The binder covered a patch of helices and loops on a ProQ/FINO family protein from Plesiomonas, where leucine, isoleucine and proline side chains lay among polar and charged ones. The structures and binding effects described here all came from modelling, not from experiment.

Target sequence, possibly a single domain: MSTKKNAEKRQLARQLLTTLWPELFDFNAPRPLKIGIMDDMLVSAKAQSIPLQLADIRLCLRTYTLRTLYQKSLINGGERFDLNGEPCGIVTPEQQEMAKQTLSNMHKKVKNKQHVNTEQA

Starting nanobody: EVQLQASGGGLVQAGGSLRLSCAASGSLSRIPIWAWYRQSPGKERELVAKSLLELTNYADSVKGRFTISNDAAKNTVDLQMNSLKPEDTAVYYCNAEYRRNRADRGPFESVWGQGTQVTVSS

The two are predicted to dock like this:
Amino acid sequence: MSTKKNAEKRQLARQLLTTLWPELFDFNAPRPLKIGIMDDMLVSAKAQSIPLQLADIRLCLRTYTLRTLYQKSLINGGERFDLNGEPCGIVTPEQQEMAKQTLSNMHKKVKNKQHVNTEQA
Amino acid sequence: EVQLQASGGGLVQAGGSLRLSCAASGSLSRIPIWAWYRQSPGKERELVAKSLLELTNYADSVKGRFTISNDAAKNTVDLQMNSLKPEDTAVYYCNAEYRRNRADRGPFESVWGQGTQVTVSS
């Protein structure tokens, strides 16, 4: 995975998540993830003899979570979900506030990129 | 209903090569996890190679000699076996783990092909 362009890495991450754990990962309707889900994913992949390294799992989770829809799911709060799609924990008020800040930072990045592109036109 | 058809076995001398192929005859609703297993007389079936998309995993005993590949358009998985040794003699089985329906939230379903004999003479 380390030798691929970023867009190809994100597409592979999407395919891996929805193929391996379809009960949880839905890019069109994301729900808050269980705290510690990265360890569960590593155990699950090893049990299936799928050679996912920790770095691959981190890339998958960044691809899923650094998206507007996911951050909005955290802001809404409620339950967190495990790899089987079952409730497992909650989103705390502090975590909701962190998600608001994350979404705000993502919007700042978009505005800066649009501003640069407009200046070049 | 998915069925797997494996082919390509036979008799070959040590150091030779064989290519096994396995084709699914039914509809796979999602990208399958493909695998090749083998079983020698008196031994348990063991994993030889596993493939999901571009990810591959191999038994230590075959690394560098065997290559698993899949073709999503043809719904096939192949095993290219080079530098064959008498120890590679076994019945080889292809396996696919898949979901019957795109909305299926259950565990992967598993289907097996019939075995194909590979015999490597010294």

Numbering runs sequentially along each chain, not by an antibody scheme. Initially, the binder's CDR2 lay across the target's helical Leu12, Gln15, Leu16 and Leu20 and its Gln48 to Leu52 stretch. CDR1 touched Gln15, while CDR3 reached Thr19, Pro22 and Glu23. Each mutant was built on the incumbent, the best design so far, and compared with it. Mutations always refer to the binder.

The first mutant, Thr56Pro with Glu97Asp, was predicted to be deleterious. In CDR2, Thr56 had only grazed the target's Pro51, and Glu97 in CDR3 had no lasting partner. The mutant could not be placed reliably, which such sparse contacts did not explain, although proline may have constrained the loop.

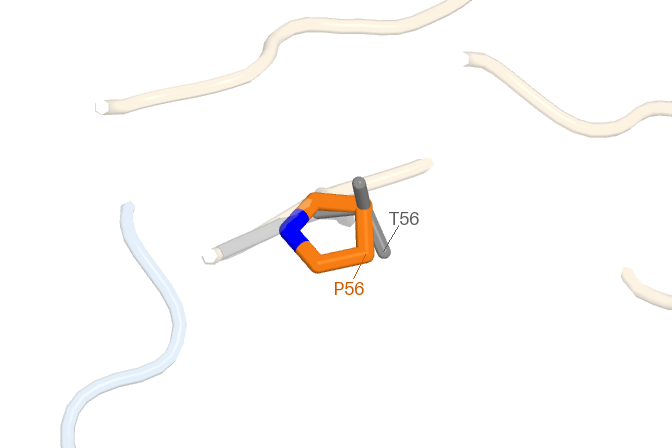
Thr56Pro, with no target residue near enough to draw; close-ups show old side chains in gray, new ones in orange and target residues in blue. Each close-up shows one of several predicted models, with close polar atoms joined by dashes; the text goes by what most predictions agree on, which may be fewer bonds.

With Arg30Gln, Leu53Met and Arg105Met, the modelled interaction got weaker. Leu53 had nestled against the target's Leu12, Gln15 and Leu16, whereas Arg30 and Arg105 only brushed its Thr18 and Glu23. No dependable binding mode emerged. Flexible methionine may have fitted the helix less well, but its effect could not be separated from the loss of the arginines.

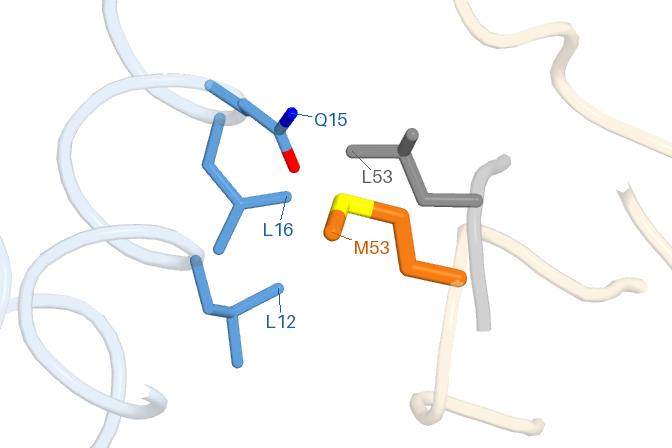
Leu53Met beside target Leu12, Gln15 and Leu16.

Arg30Ser and Leu53Ala together were predicted to diminish binding. Ser30 stayed peripheral, skimming the target's Thr19. Ala53 kept only a faint contact with target Leu12, so the likelier cost was the hydrophobic surface that a methyl group could no longer cover.

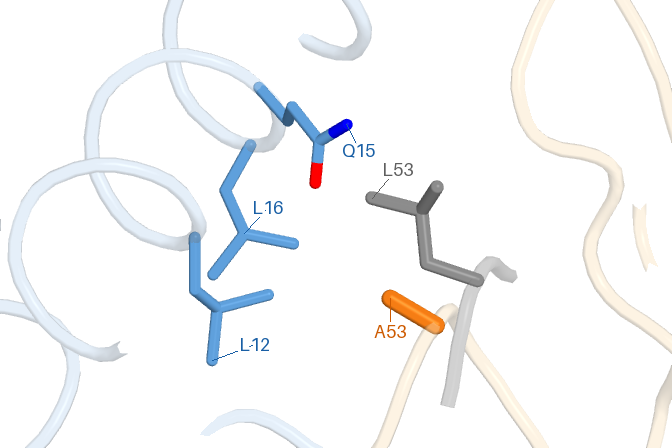
Leu53Ala with target Leu12, Gln15 and Leu16.

Combining Ile33Asp, Glu54Asp and Pro107Gln was predicted to be strongly deleterious. Ile33 had sat at the edge of the target's Leu20, Gln48 and Ile50, and Pro107 near its Glu23. Glu54 had leaned on target Leu12 and formed a salt bridge with Lys4. The mutant's placement was uncertain; a new charge beside greasy residues and a shorter reach toward the lysine were both plausible penalties.

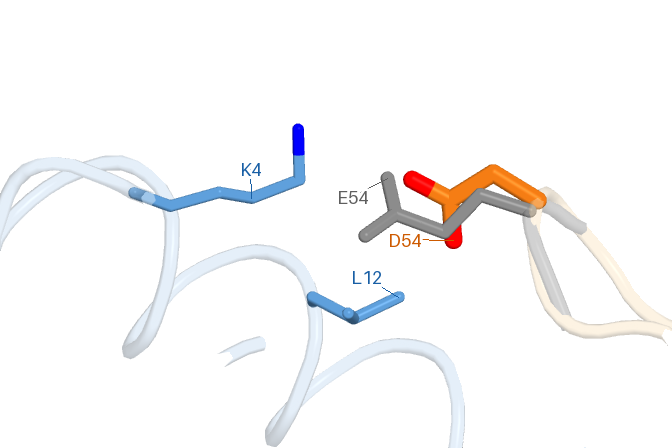
Glu54Asp, overlaid on the earlier design's pose, with target Lys4 and Leu12.

The modelled interaction became much weaker with Leu53Val, Glu54Asp and Arg105Leu. Again no trustworthy complex was obtained. Shortening neighbouring CDR2 side chains may have loosened their hold on the target's Lys4, Leu12, Gln15 and Leu16, though Arg105 also lost its charge near Glu23.

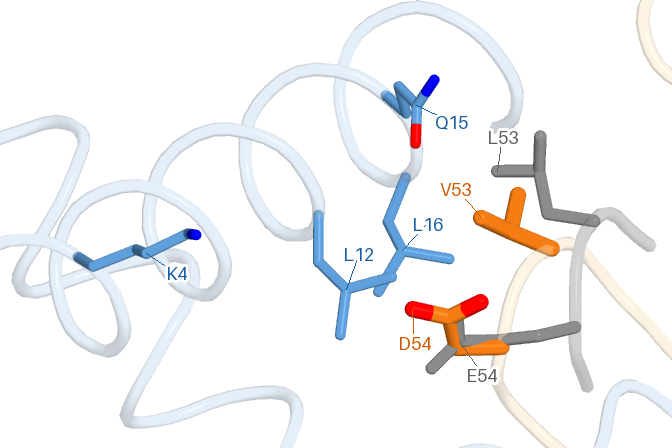
Leu53Val and Glu54Asp with target Lys4, Leu12, Gln15 and Leu16.

Leu55Tyr with Phe108Leu was predicted to boost binding, and this mutant became the incumbent. Tyr55 retained leucine's contacts with the target's Leu16, Pro51 and Leu52, and also reached Asp56 with a hydrogen bond. Leu108 gave up the phenylalanine's contact with target Thr19. The gain therefore probably came from tyrosine, whose ring and hydroxyl suit a hydrophobic patch with a polar rim, although neither mutation was tried alone.

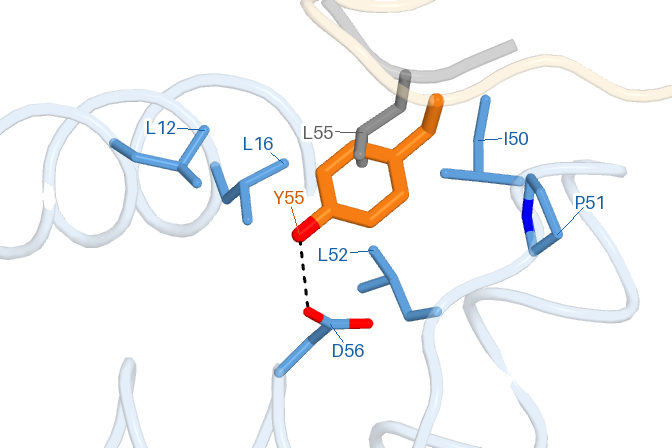
Leu55Tyr among target Leu12, Leu16, Ile50, Pro51, Leu52 and Asp56.

Ile31Leu, Leu52Met and Arg99Phe were predicted to diminish binding sharply. The binder shifted: residue 31 moved from the target's Gln15 to Leu16 and Thr19, and Met52 left Leu16 and Leu20 for the Ile50 to Leu52 loop. Arg99 had hydrogen-bonded to the target's Thr19 backbone and rested on Pro22; Phe99, unable to donate that bond, lay against Gln48. New contacts formed elsewhere but apparently did not compensate, and the binder's Tyr55 and Asn57 also lost their hydrogen bonds.

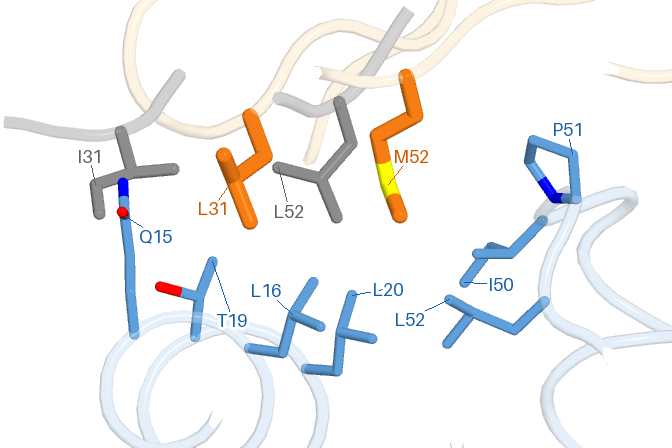
Leu52Met and Ile31Leu with target Gln15, Leu16, Thr19, Leu20 and Ile50 to Leu52.

A much weaker modelled interaction followed Ile33Leu, Tyr55Leu and Asn57Gln. Leu33 remained marginal, and Leu55 no longer reached the target's Asp56. Gln57 lost asparagine's hydrogen bond to the target's Ser49 backbone, which the binder's Lys50 picked up. The binder's Lys50 and Leu52 both came away from target Ile50, and Arg105 lost a salt bridge to Asp26, suggesting that the damage was spread across the interface.

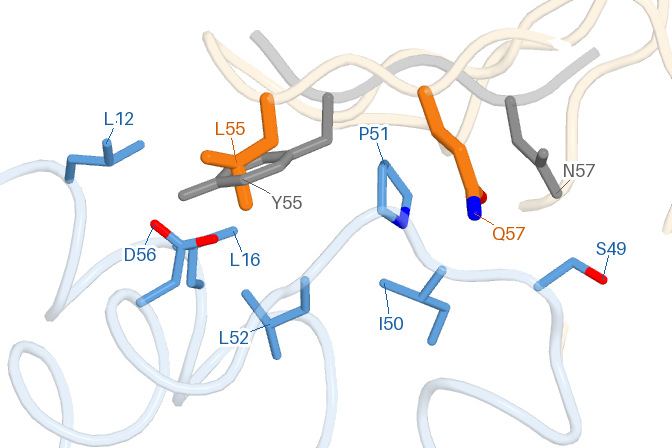
Tyr55Leu and Asn57Gln with target Leu12, Leu16, Ser49 to Leu52 and Asp56.

Pairing Leu53Ile with Tyr55Asn was predicted to be severely deleterious. Both original residues had covered the target's Leu16, and without them no convincing arrangement was found. Isoleucine branches nearer the backbone than leucine, and asparagine is small and polar, so the pair probably matched this hydrophobic surface poorly.

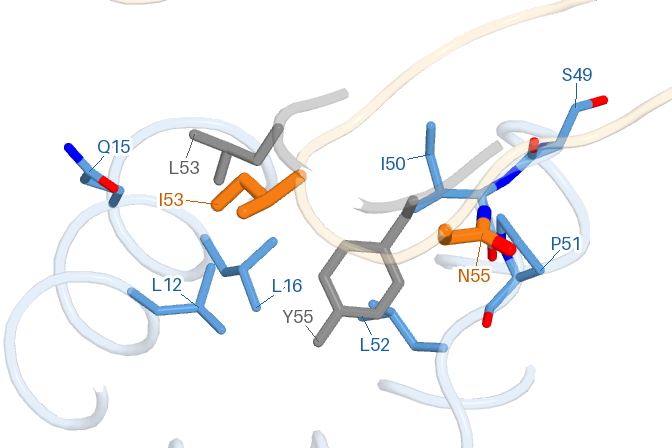
Leu53Ile and Tyr55Asn, overlaid on the earlier design's pose, with target Leu12, Gln15, Leu16 and Ser49 to Leu52.

The modelled interaction got stronger with Arg30Ser and Arg105Lys, and both were carried forward. Neither residue at position 30 engaged the target consistently. In the incumbent, Arg105 had bonded to the backbone of target Pro22 and Glu23 and paired with Asp26, but sat close to the target's Arg31. Lys105 traded the backbone bonds for contact with Pro22 and kept the salt bridge without that close like charge, perhaps easing repulsion. Ser30's presence here also pointed to Ala53 as the earlier liability.

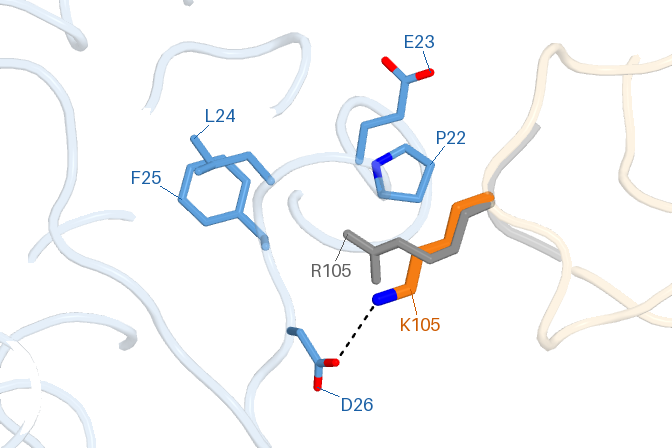
Arg105Lys beside target Pro22 to Asp26.

The mutant carrying Leu52Ile, Leu53Ala and Ala103Asp was predicted to diminish binding. Ile52 held the target's Leu16 and Leu20 but let go of Thr19 and Ile50, and the binder's Lys50 also left Ile50. Asp103 found no regular partner. Ala53 again made only glancing contact with target Leu12, consistent with a need for more bulk there.

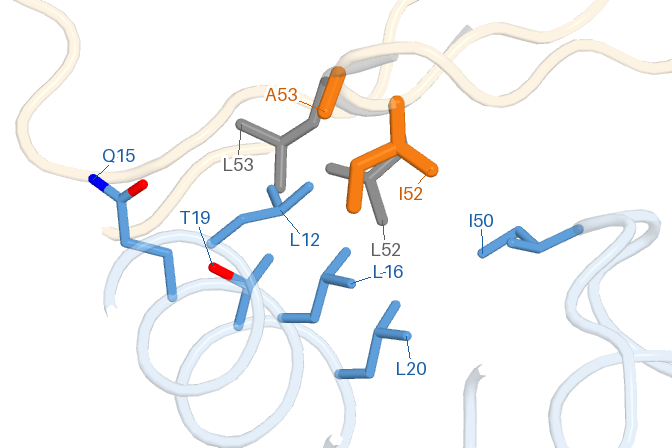
Leu52Ile and Leu53Ala with target Leu12, Gln15, Leu16, Thr19, Leu20 and Ile50.

Ile31Asn plus Arg99Met gave a weaker modelled interaction. Asn31 still met the target's Gln15, and Met99 still lay on Pro22, but the hydrogen bond to the Thr19 backbone was gone. As with phenylalanine, the missing donor may have mattered. The binder's Tyr55 and Lys105 also slipped off target Leu12 and Pro22, respectively.

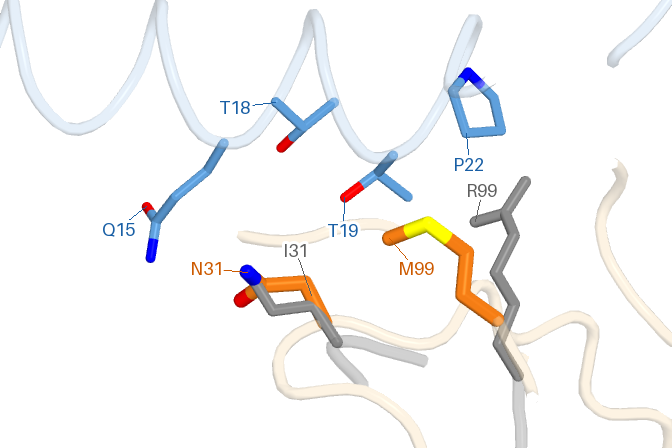
Arg99Met and Ile31Asn with target Gln15, Thr18, Thr19 and Pro22.

Ile33Leu, Leu53Gln and Tyr55Pro were predicted to be highly deleterious. The binder docked differently, with Leu33 on the target's Ile35, Gln53 bonding to the backbone of Lys34, Gly36 and Ile37, and Pro55 against Thr65 and Leu66. Removing the large side chains that had covered target Leu12 and Leu16 probably undermined the original fit, and the new hydrogen bonds did not make up for it.

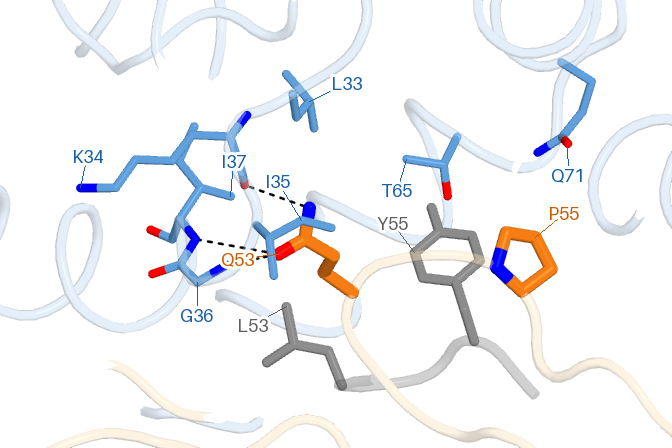
Leu53Gln and Tyr55Pro, with the old binder overlaid on the new pose, near target Leu33 to Ile37, Thr65 and Gln71.

Leu28Ile, Leu52Ile and Asn57Gly were predicted to be beneficial, giving a new incumbent. Position 28 stayed clear of the target. Ile52, this time beside Leu53, left the target's Thr19 but spanned Leu16, Leu20, Ile50 and Pro51. Gly57 gave up the bond to the target's Ser49 backbone, perhaps allowing the loop to resettle. The binder's Pro32 and Ile33 gained contacts with target Thr19 and Ile50, while its Ile31, Lys50 and Tyr55 left Gln15, Ile50 and Pro51, respectively. No single mutation could be credited.

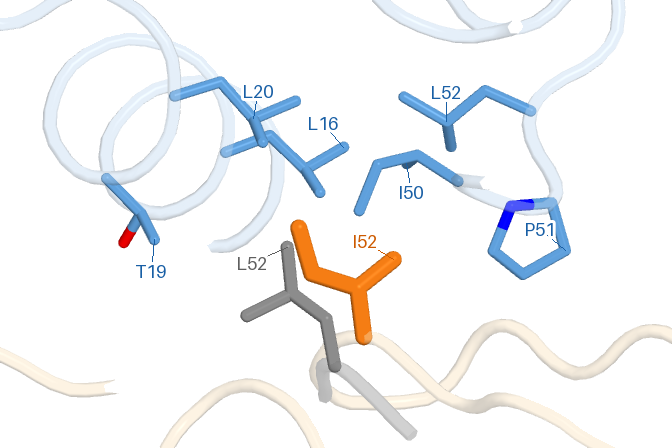
Leu52Ile with target Leu16, Thr19, Leu20 and Ile50 to Leu52.

Ile52Val with Tyr55Leu was predicted to be roughly neutral, so the incumbent stayed. Val52 kept the target's Ile50 and Pro51 but lost Leu16 and Leu20. Leu55 exchanged target Leu12 and Asp56 for Pro51, and the binder's Ile33 left Ile50. The contacts did not explain why these losses cost so little, but tyrosine, by now lacking its hydrogen bond, was evidently replaceable in this setting.

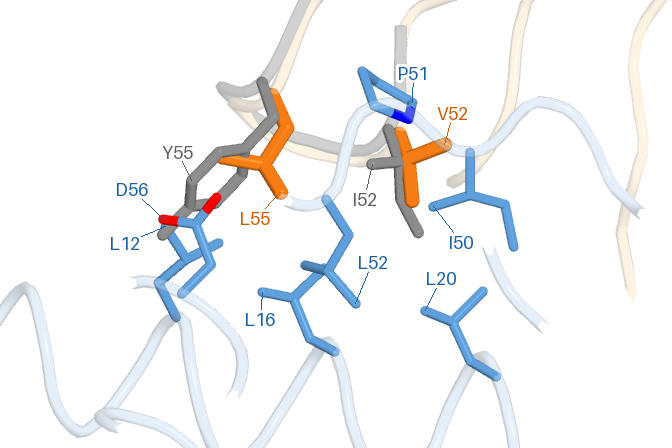
Tyr55Leu and Ile52Val with target Leu12, Leu16, Leu20, Ile50 to Leu52 and Asp56.

The best design overall carried Leu28Ile, Arg30Ser, Leu52Ile, Leu55Tyr, Asn57Gly, Arg105Lys and Phe108Leu. Its interface was modelled with confidence, and its predicted binding was far stronger than the starting nanobody's.

Final sequence: EVQLQASGGGLVQAGGSLRLSCAASGSISSIPIWAWYRQSPGKERELVAKSILEYTGYADSVKGRFTISNDAAKNTVDLQMNSLKPEDTAVYYCNAEYRRNRADKGPLESVWGQGTQVTVSS

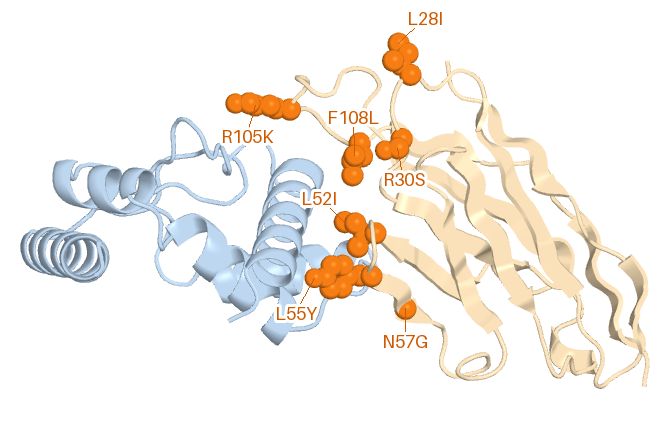
The final complex, with the target in pale blue, the binder in pale orange and side chains that differ from the start as orange spheres.

The predictions favored a hydrophobic CDR2 centred on the target's Leu16. Leucine was preferred at binder position 53, against target Leu12, Gln15 and Leu16; every mutant replacing it fared worse, though always alongside other mutations. Position 52 suited a branched aliphatic residue reaching target Ile50 and Pro51, and position 55 a large hydrophobic one, tyrosine or in some settings leucine. Around this core, the favored design had Pro32 and Ile33 against target Thr19 and Ile50, Lys50 and Arg99 donating hydrogen bonds to the target's Gln48 and Thr19 backbone, Lys105 beside target Pro22, and glycine at 57. With the caution that mutations came in groups, the models argued against shrinking residue 53 or making it polar, against asparagine or proline at 55, against aspartate at 33 or 54, and against a nonpolar replacement for Arg99.